# A nanobody against a DUF3291 domain protein, swap by swap

The target is a DUF3291 domain-containing protein from Nostocales, an order of cyanobacteria; the sequence shown may be only one domain of it.

Target: MFFVSSTYIQLKSPLYIPLVMFYLLRTALQVERASGKLNIRYRYMDRKYWTLSLWQDEASMKAYRNQGVHRQVMPKLSKWSSEAGFVNWYQESAKLPDWQIVEKRMQETGRRQQFGHFAG

The binder is a nanobody, numbered straight along its chain.

Starting design: QVQLQESGGGLVQPGGSLRLSCAASGSLDSIILIGWYRQAPGKQREQVATINRAGTINYADSVKGRFTISRDNAKNTVYLQMNSLKPEDTAVYYCNAYWLRNEDEVAESWGQGTQVTVSS

Nothing here was tested at the bench: the structures are computed, and each effect on binding is a model's prediction.

In the starting model, all three CDRs of the nanobody touched the target. From CDR1, Ile32 lay against the target's Leu38 and Leu33 against its Gln56. From CDR2, the Asn52 side chain hydrogen-bonded to the backbone of target Arg33 and Ala34, and Thr56 reached the backbone of Arg33. CDR3 did the most. Tyr98 covered target Phe2, Leu38 and Gln56; Glu103 and Asp104 both paired with the positive charge of Arg41; and Val106 sat against Leu38 and Leu54 while its backbone bonded to that of Ala94. Two framework residues, Tyr37 and Gln47, hydrogen-bonded to Gln56.

1. The first mutant, V106F, came out far behind in the prediction, so the starting design remained the running best. Val106, late in CDR3, had nestled against target Leu38 and Leu54, with a backbone bond to Ala94. With phenylalanine there, the model could no longer place the nanobody reliably. The likely reason is size: the ring is much bulkier than the small side chain it replaced.

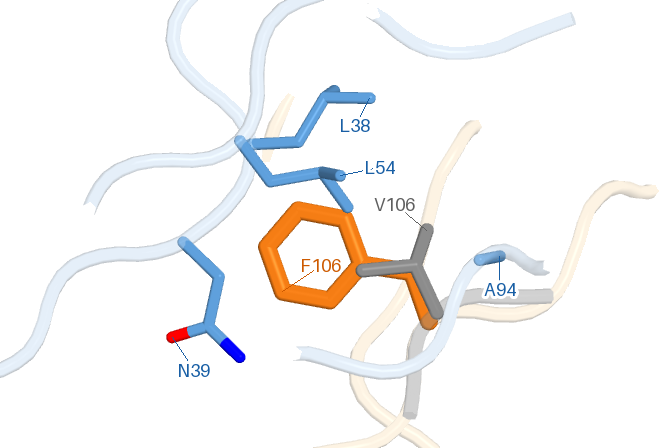
V106F laid onto the earlier design's pose, with target residues Leu38, Asn39, Leu54 and Ala94 in blue, the old side chain in gray and the new one in orange. These views use one predicted model apiece and draw its polar contacts as dashes; the description keeps to bonds found in a majority of the models.

2. L100W, also in CDR3, lowered predicted affinity, and the swap was dropped. Leu100 had made only slight contact with target Leu38 and Asn39. The tryptophan side chain gained a hydrogen bond to the backbone of Leu38, yet the mutant still fell behind. The contacts don't explain the loss; an added bond was evidently not enough to pay for the change.

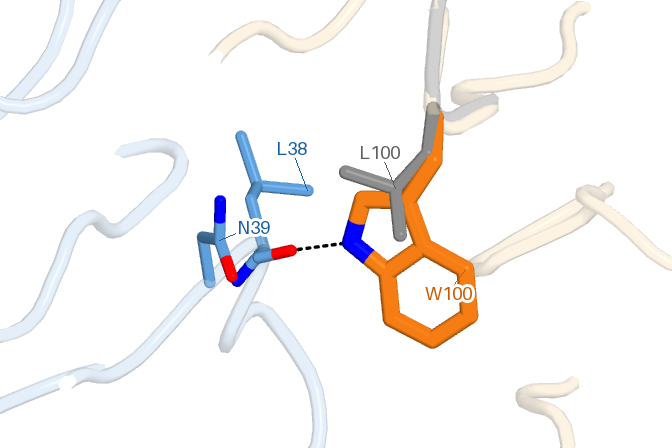
L100W beside target residues Leu38 and Asn39.

3. N52L, in CDR2, cost a great deal of predicted affinity, and Asn52 was kept. Its side chain had hydrogen-bonded to the backbone of target Arg33 and Ala34. The leucine mutant gave no pose the model trusted. Leucine is similar in size but cannot hydrogen-bond through its side chain, which probably accounts for much of the drop.

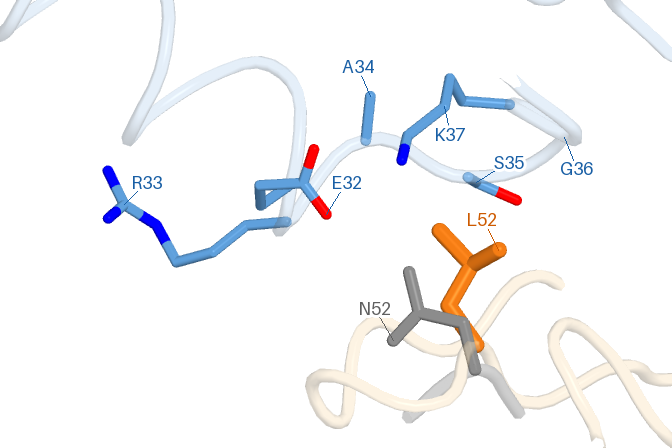
N52L laid onto the earlier design's pose, near target residues Glu32, Arg33, Ala34, Ser35, Gly36 and Lys37.

4. E105G, in CDR3, was another mutant that fell far behind in the prediction, leaving the running best unchanged. Glu105 had lightly touched target Asn39, Ala94 and Lys95. Glycine has no side chain to offer, and the modelled complex lost its dependable placement. One plausible reason is the loss of a negative charge close to the positive Lys95.

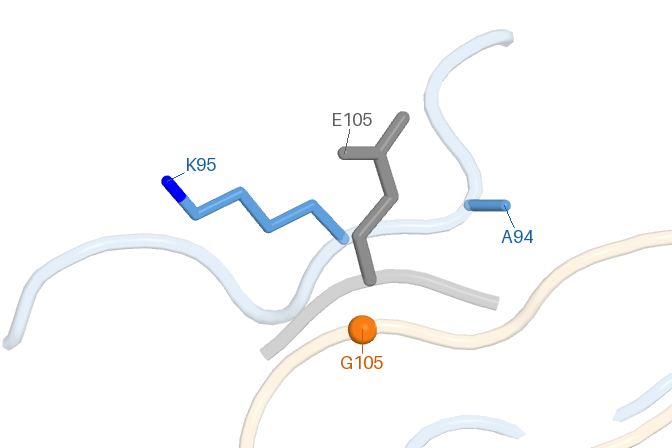
E105G beside target residues Ala94 and Lys95.

5. E108Q, at the far end of CDR3, came out ahead in the prediction and became the new running best. Glu108 had made no lasting contact with the target, and Gln108 only grazed Phe2. So slight a touch hardly explains the gain. Removing a negative charge near a nonpolar ring may have helped, but that is a guess.

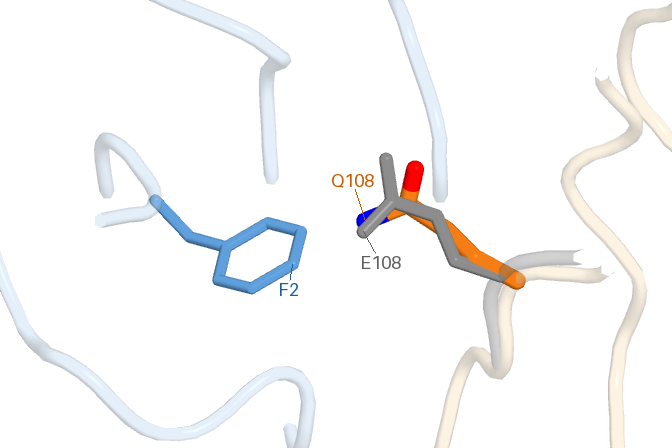
E108Q beside target residue Phe2.

6. V106L, made on the E108Q background, sent predicted affinity down sharply and was not carried forward. Val106 was then resting on target Leu38 and bonding through its backbone to Ala94. Leucine is just as nonpolar and only slightly larger, yet the model lost confidence in the complex. As with phenylalanine, the inference is that this spot has little room to spare.

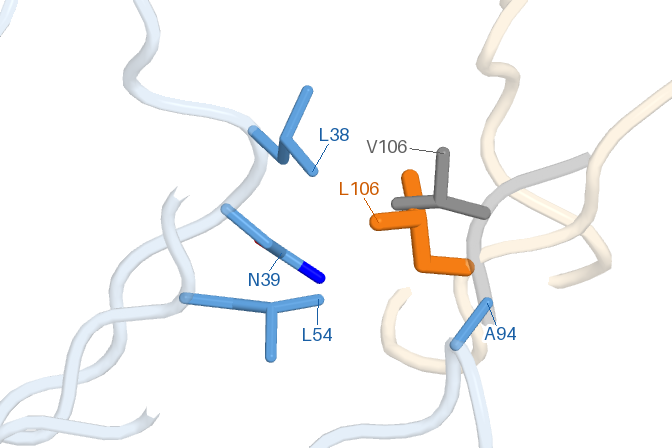
V106L beside target residues Leu38, Asn39, Leu54 and Ala94.

7. D104W, in the middle of CDR3, raised predicted affinity and joined E108Q in the running best. Asp104 had formed a salt bridge with target Arg41 and touched Lys95. Trp104 gave those up and spread over Arg41, Leu96 and Trp99, keeping the backbone bond to Leu96. Elsewhere, Val106 regained its contact with Leu54. The broad aromatic surface probably suited this patch better than a small charged group, especially as Glu103 still paired with Arg41.

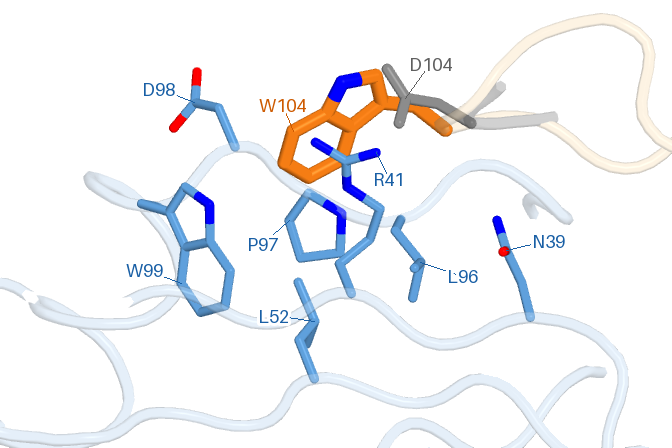
D104W among target residues Asn39, Arg41, Leu52, Leu96, Pro97, Asp98 and Trp99.

8. E103H, next door in CDR3, dropped far behind in the prediction, and Glu103 stayed. That glutamate had a salt bridge to target Arg41 and a backbone hydrogen bond to Asn39. In the histidine mutant the nanobody had no settled position on the target. Histidine carries no negative charge to pair with arginine, which is the simplest explanation.

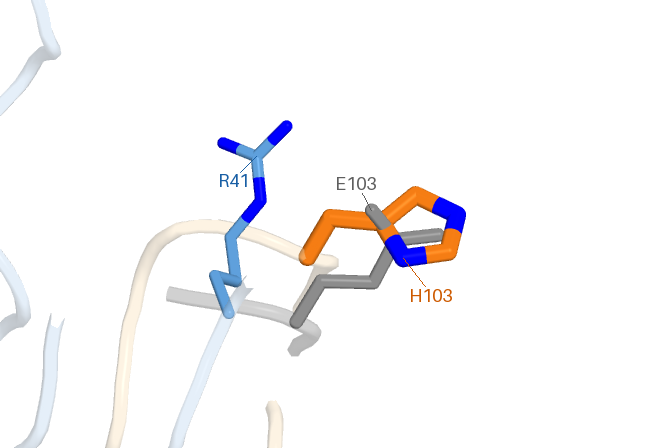
E103H beside target residue Arg41.

9. E105L, a second swap at position 105, lowered predicted affinity, though less drastically than glycine had; it was set aside. Leu105 still lay against target Lys95, and other binder residues even gained contacts: Leu33 and Tyr98 with Gln56, and Asn52 with the backbone of Arg33. What went missing was the negative charge beside the lysine, and that fits the result for both mutants.

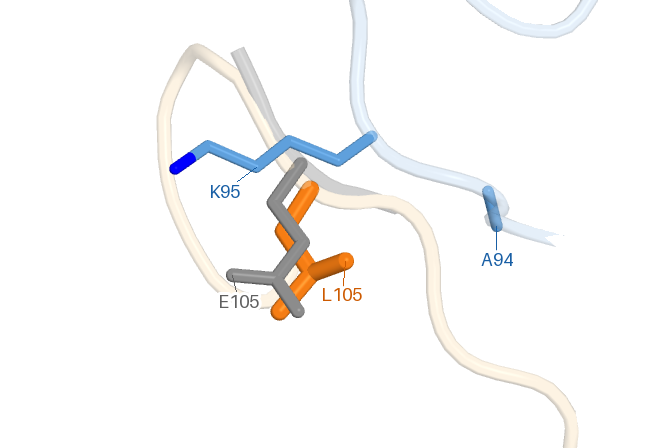
E105L beside target residues Ala94 and Lys95.

10. I32V/Y98F paired a CDR1 swap with a CDR3 swap, and the double mutant came out ahead in the prediction, so both changes entered the running best. Val32 kept the contact with target Leu38, and Phe98 kept those with Phe2 and Leu38. Leu33 also came to rest on Leu38. Both swaps trimmed a side chain, the second by removing a hydroxyl from a residue facing nonpolar neighbors. They were never tried apart, so the gain cannot be assigned to either.

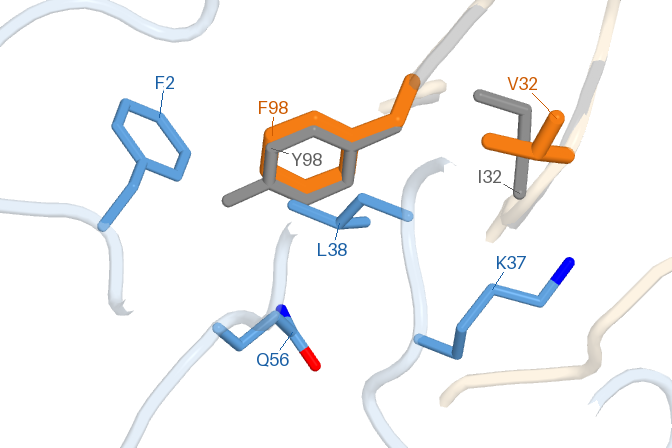
I32V and Y98F beside target residues Phe2, Lys37, Leu38 and Gln56.

11. L33I, in CDR1, left predicted affinity about where it was, and the running best was retained. Leu33 had touched target Leu38; Ile33 moved over to Gly36. Three other contacts vanished from the model: Gln47 with Gln56, Thr56 with Ser35, and Val106 with Asn39. Since the two side chains are equally nonpolar and alike in size, a near tie is reasonable, and those lost contacts seem to have mattered little.

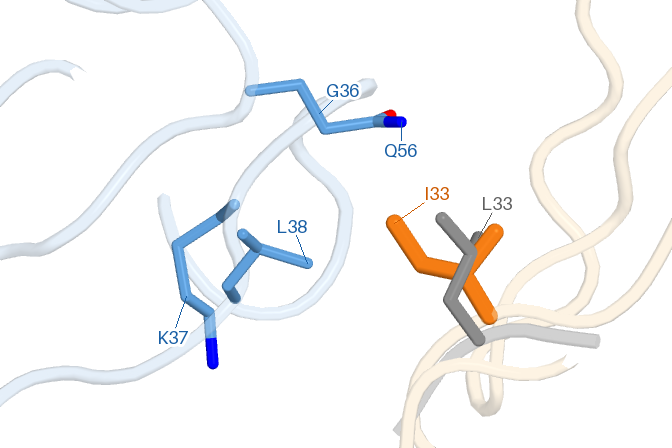
L33I beside target residues Gly36, Lys37, Leu38 and Gln56.

12. L33Y, at the same CDR1 position, fell behind in the prediction and was discarded. Tyr33 still lay against target Leu38, and the only listed loss was the contact between Thr56 and Ser35. The isoleucine mutant had lost that one too at no clear cost, so it is a poor explanation. Tyrosine's extra bulk may be what counted against it.

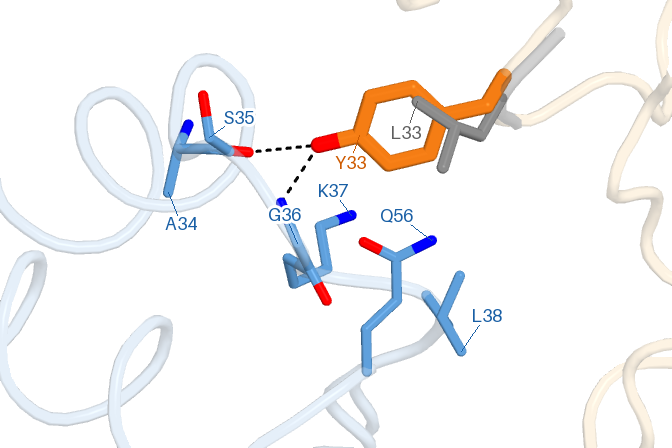
L33Y beside target residues Ala34, Ser35, Gly36, Lys37, Leu38 and Gln56.

13. N52F/V106F changed CDR2 and CDR3 together, and predicted affinity collapsed; neither swap was kept. Before, the Asn52 side chain had bonded to the backbone of target Ala34, while Val106 had touched Leu38, Asn39 and Leu54 and bonded through its backbone to Ala94. Afterward neither residue had a position worth relying on. V106F had already failed badly alone in the starting design, so this mutant cannot show how much N52F added.

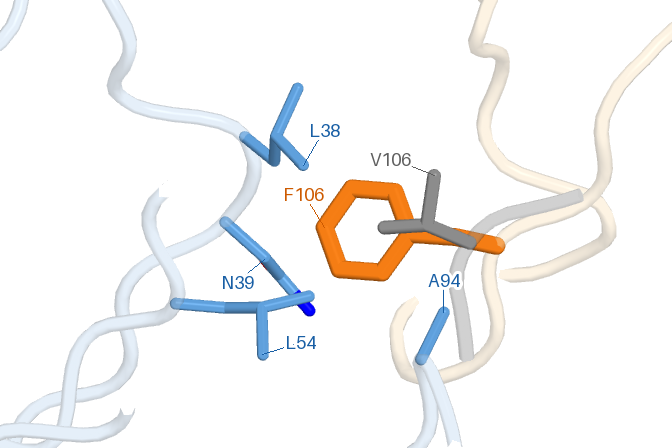
The V106F swap laid onto the earlier design's pose, beside target residues Leu38, Asn39, Leu54 and Ala94.

14. L33H, back in CDR1, also came out behind in the prediction, and Leu33 was kept. His33 gave up the contact with target Leu38 for a hydrogen bond to Gln56. Gln47 lost its own bond to Gln56, and Thr56 its contact with Ser35, but the isoleucine mutant had tolerated both losses. The likelier cause is a polar side chain replacing a nonpolar one.

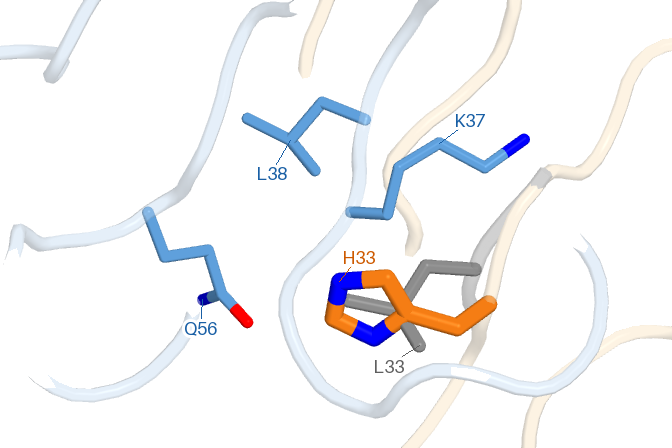
L33H beside target residues Lys37, Leu38 and Gln56.

15. V106I, in CDR3, reduced predicted affinity, though not as severely as leucine or phenylalanine, and the running best stood. Ile106 kept every contact Val106 had made: target Leu38, Asn39 and Leu54, plus the backbone bond to Ala94. Only Leu33's contact with Leu38 was lost. Isoleucine is one carbon larger than valine, so the result agrees with a tight fit.

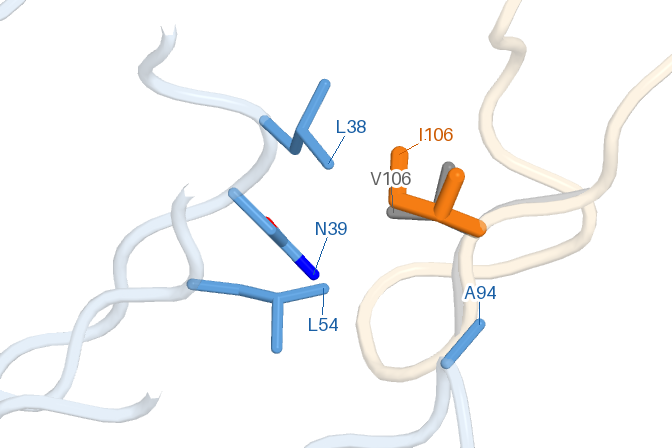
V106I beside target residues Leu38, Asn39, Leu54 and Ala94.

16. L100V, in CDR3, lost predicted affinity, and the swap went no further. Leu100 had been resting on target Asn39, whereas Val100 held no lasting contact at all, and Val106 let go of Leu54. Valine's shorter side chain probably reached less well.

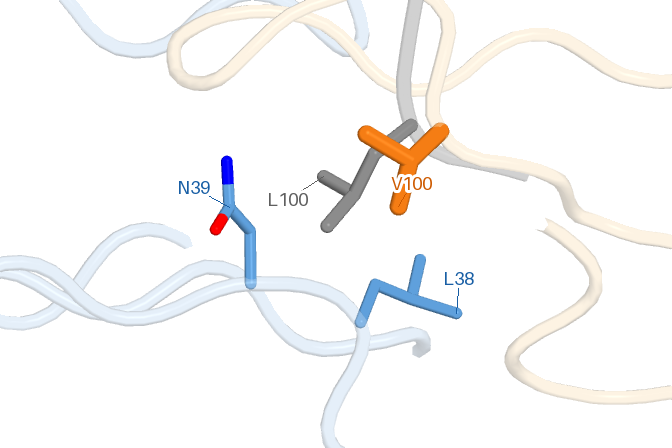
L100V beside target residues Leu38 and Asn39.

17. L33I/W104V, joining CDR1 and CDR3, finished level with the running best in the prediction, which was left as it was. Ile33 again shifted from target Leu38 to Gly36. Val104 kept Arg41 and the backbone bond to Leu96 and touched Lys95, but gave up Pro97, Asp98 and Trp99. As L33I alone had also been neutral, W104V appears to cost little in its company, perhaps because valine is still nonpolar.

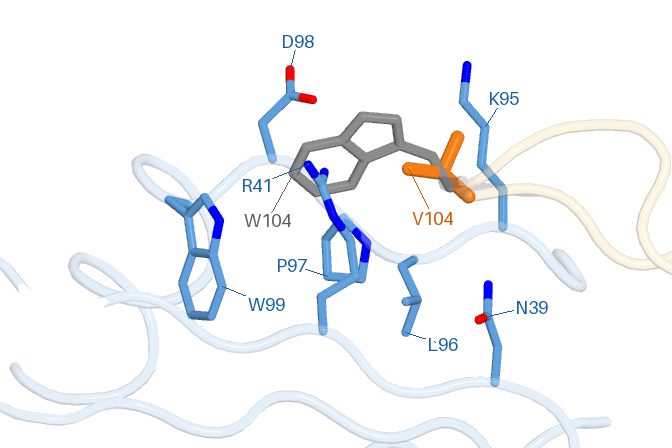
The W104V swap among target residues Asn39, Arg41, Lys95, Leu96, Pro97, Asp98 and Trp99.

18. F98S/V106W, two swaps within CDR3, left the mutant far behind in the prediction, and both were rejected. Phe98 had covered target Phe2 and Leu38, with Val106 beside it on Leu38, Asn39 and Leu54. The model offered no convincing placement for the pair of replacements. Serine removes an aromatic surface and tryptophan adds great bulk; either could be to blame, and the mutant doesn't separate them.

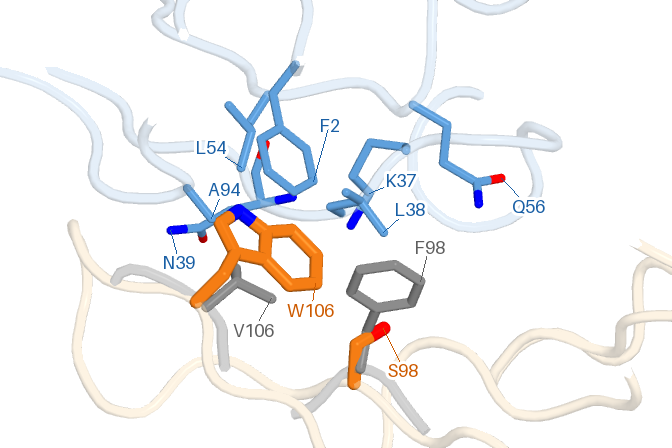
F98S and V106W laid onto the earlier design's pose, near target residues Phe2, Lys37, Leu38, Asn39, Leu54, Gln56 and Ala94.

19. W104D, which put the original CDR3 aspartate back, lowered predicted affinity, so Trp104 stayed. Asp104 recovered its salt bridge with target Arg41 and its contact with Lys95, and kept the backbone bond to Leu96. It lost the tryptophan's spread over Leu96, Pro97, Asp98 and Trp99. This mirrors the earlier gain from D104W and again suggests that nonpolar surface is worth more here than a second charge on Arg41.

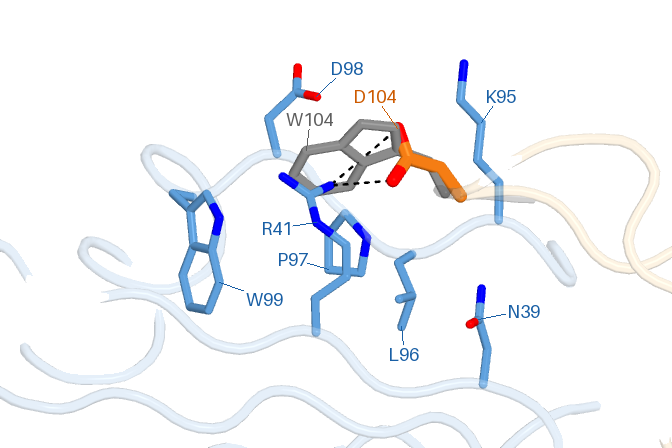
W104D among target residues Asn39, Arg41, Lys95, Leu96, Pro97, Asp98 and Trp99.

The best design overall carried I32V, Y98F, D104W and E108Q, and its predicted affinity was far above that of the starting design.

Final design: QVQLQESGGGLVQPGGSLRLSCAASGSLDSIVLIGWYRQAPGKQREQVATINRAGTINYADSVKGRFTISRDNAKNTVYLQMNSLKPEDTAVYYCNAFWLRNEWEVAQSWGQGTQVTVSS

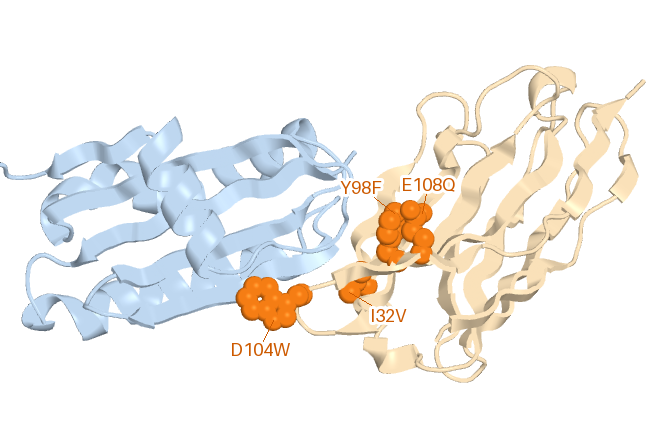
The whole final complex, with the target in pale blue, the binder in pale orange, and the side chains that differ from the start as orange spheres.

What does this target want from a binder? The predictions favor a CDR3 that does most of the work. At its center, position 106 calls for valine against target Leu38 and Leu54: every larger side chain tried there lost ground, though two of those mutants carried a second swap. Position 104 favors a nonpolar side chain, with tryptophan ahead of aspartate in both directions and valine apparently tolerated. Acids belong at 103, facing Arg41, and at 105, beside Lys95; no replacement at either held up. Leucine did better at 100 than tryptophan or valine.

Around that core, position 98 probably wants an aromatic residue over Phe2 and Leu38, and 32 a small nonpolar one, but both were changed only alongside other swaps. Position 33 accepts leucine or isoleucine and does worse with tyrosine or histidine. In CDR2, asparagine at 52 looks important for its side-chain bond to the target's backbone near Ala34. Glutamine is preferred to glutamate at 108, for reasons the contacts leave open. Above all, the predictions advise against adding bulk at 106, removing the acids at 103 and 105, or trading Asn52 for a side chain that cannot hydrogen-bond.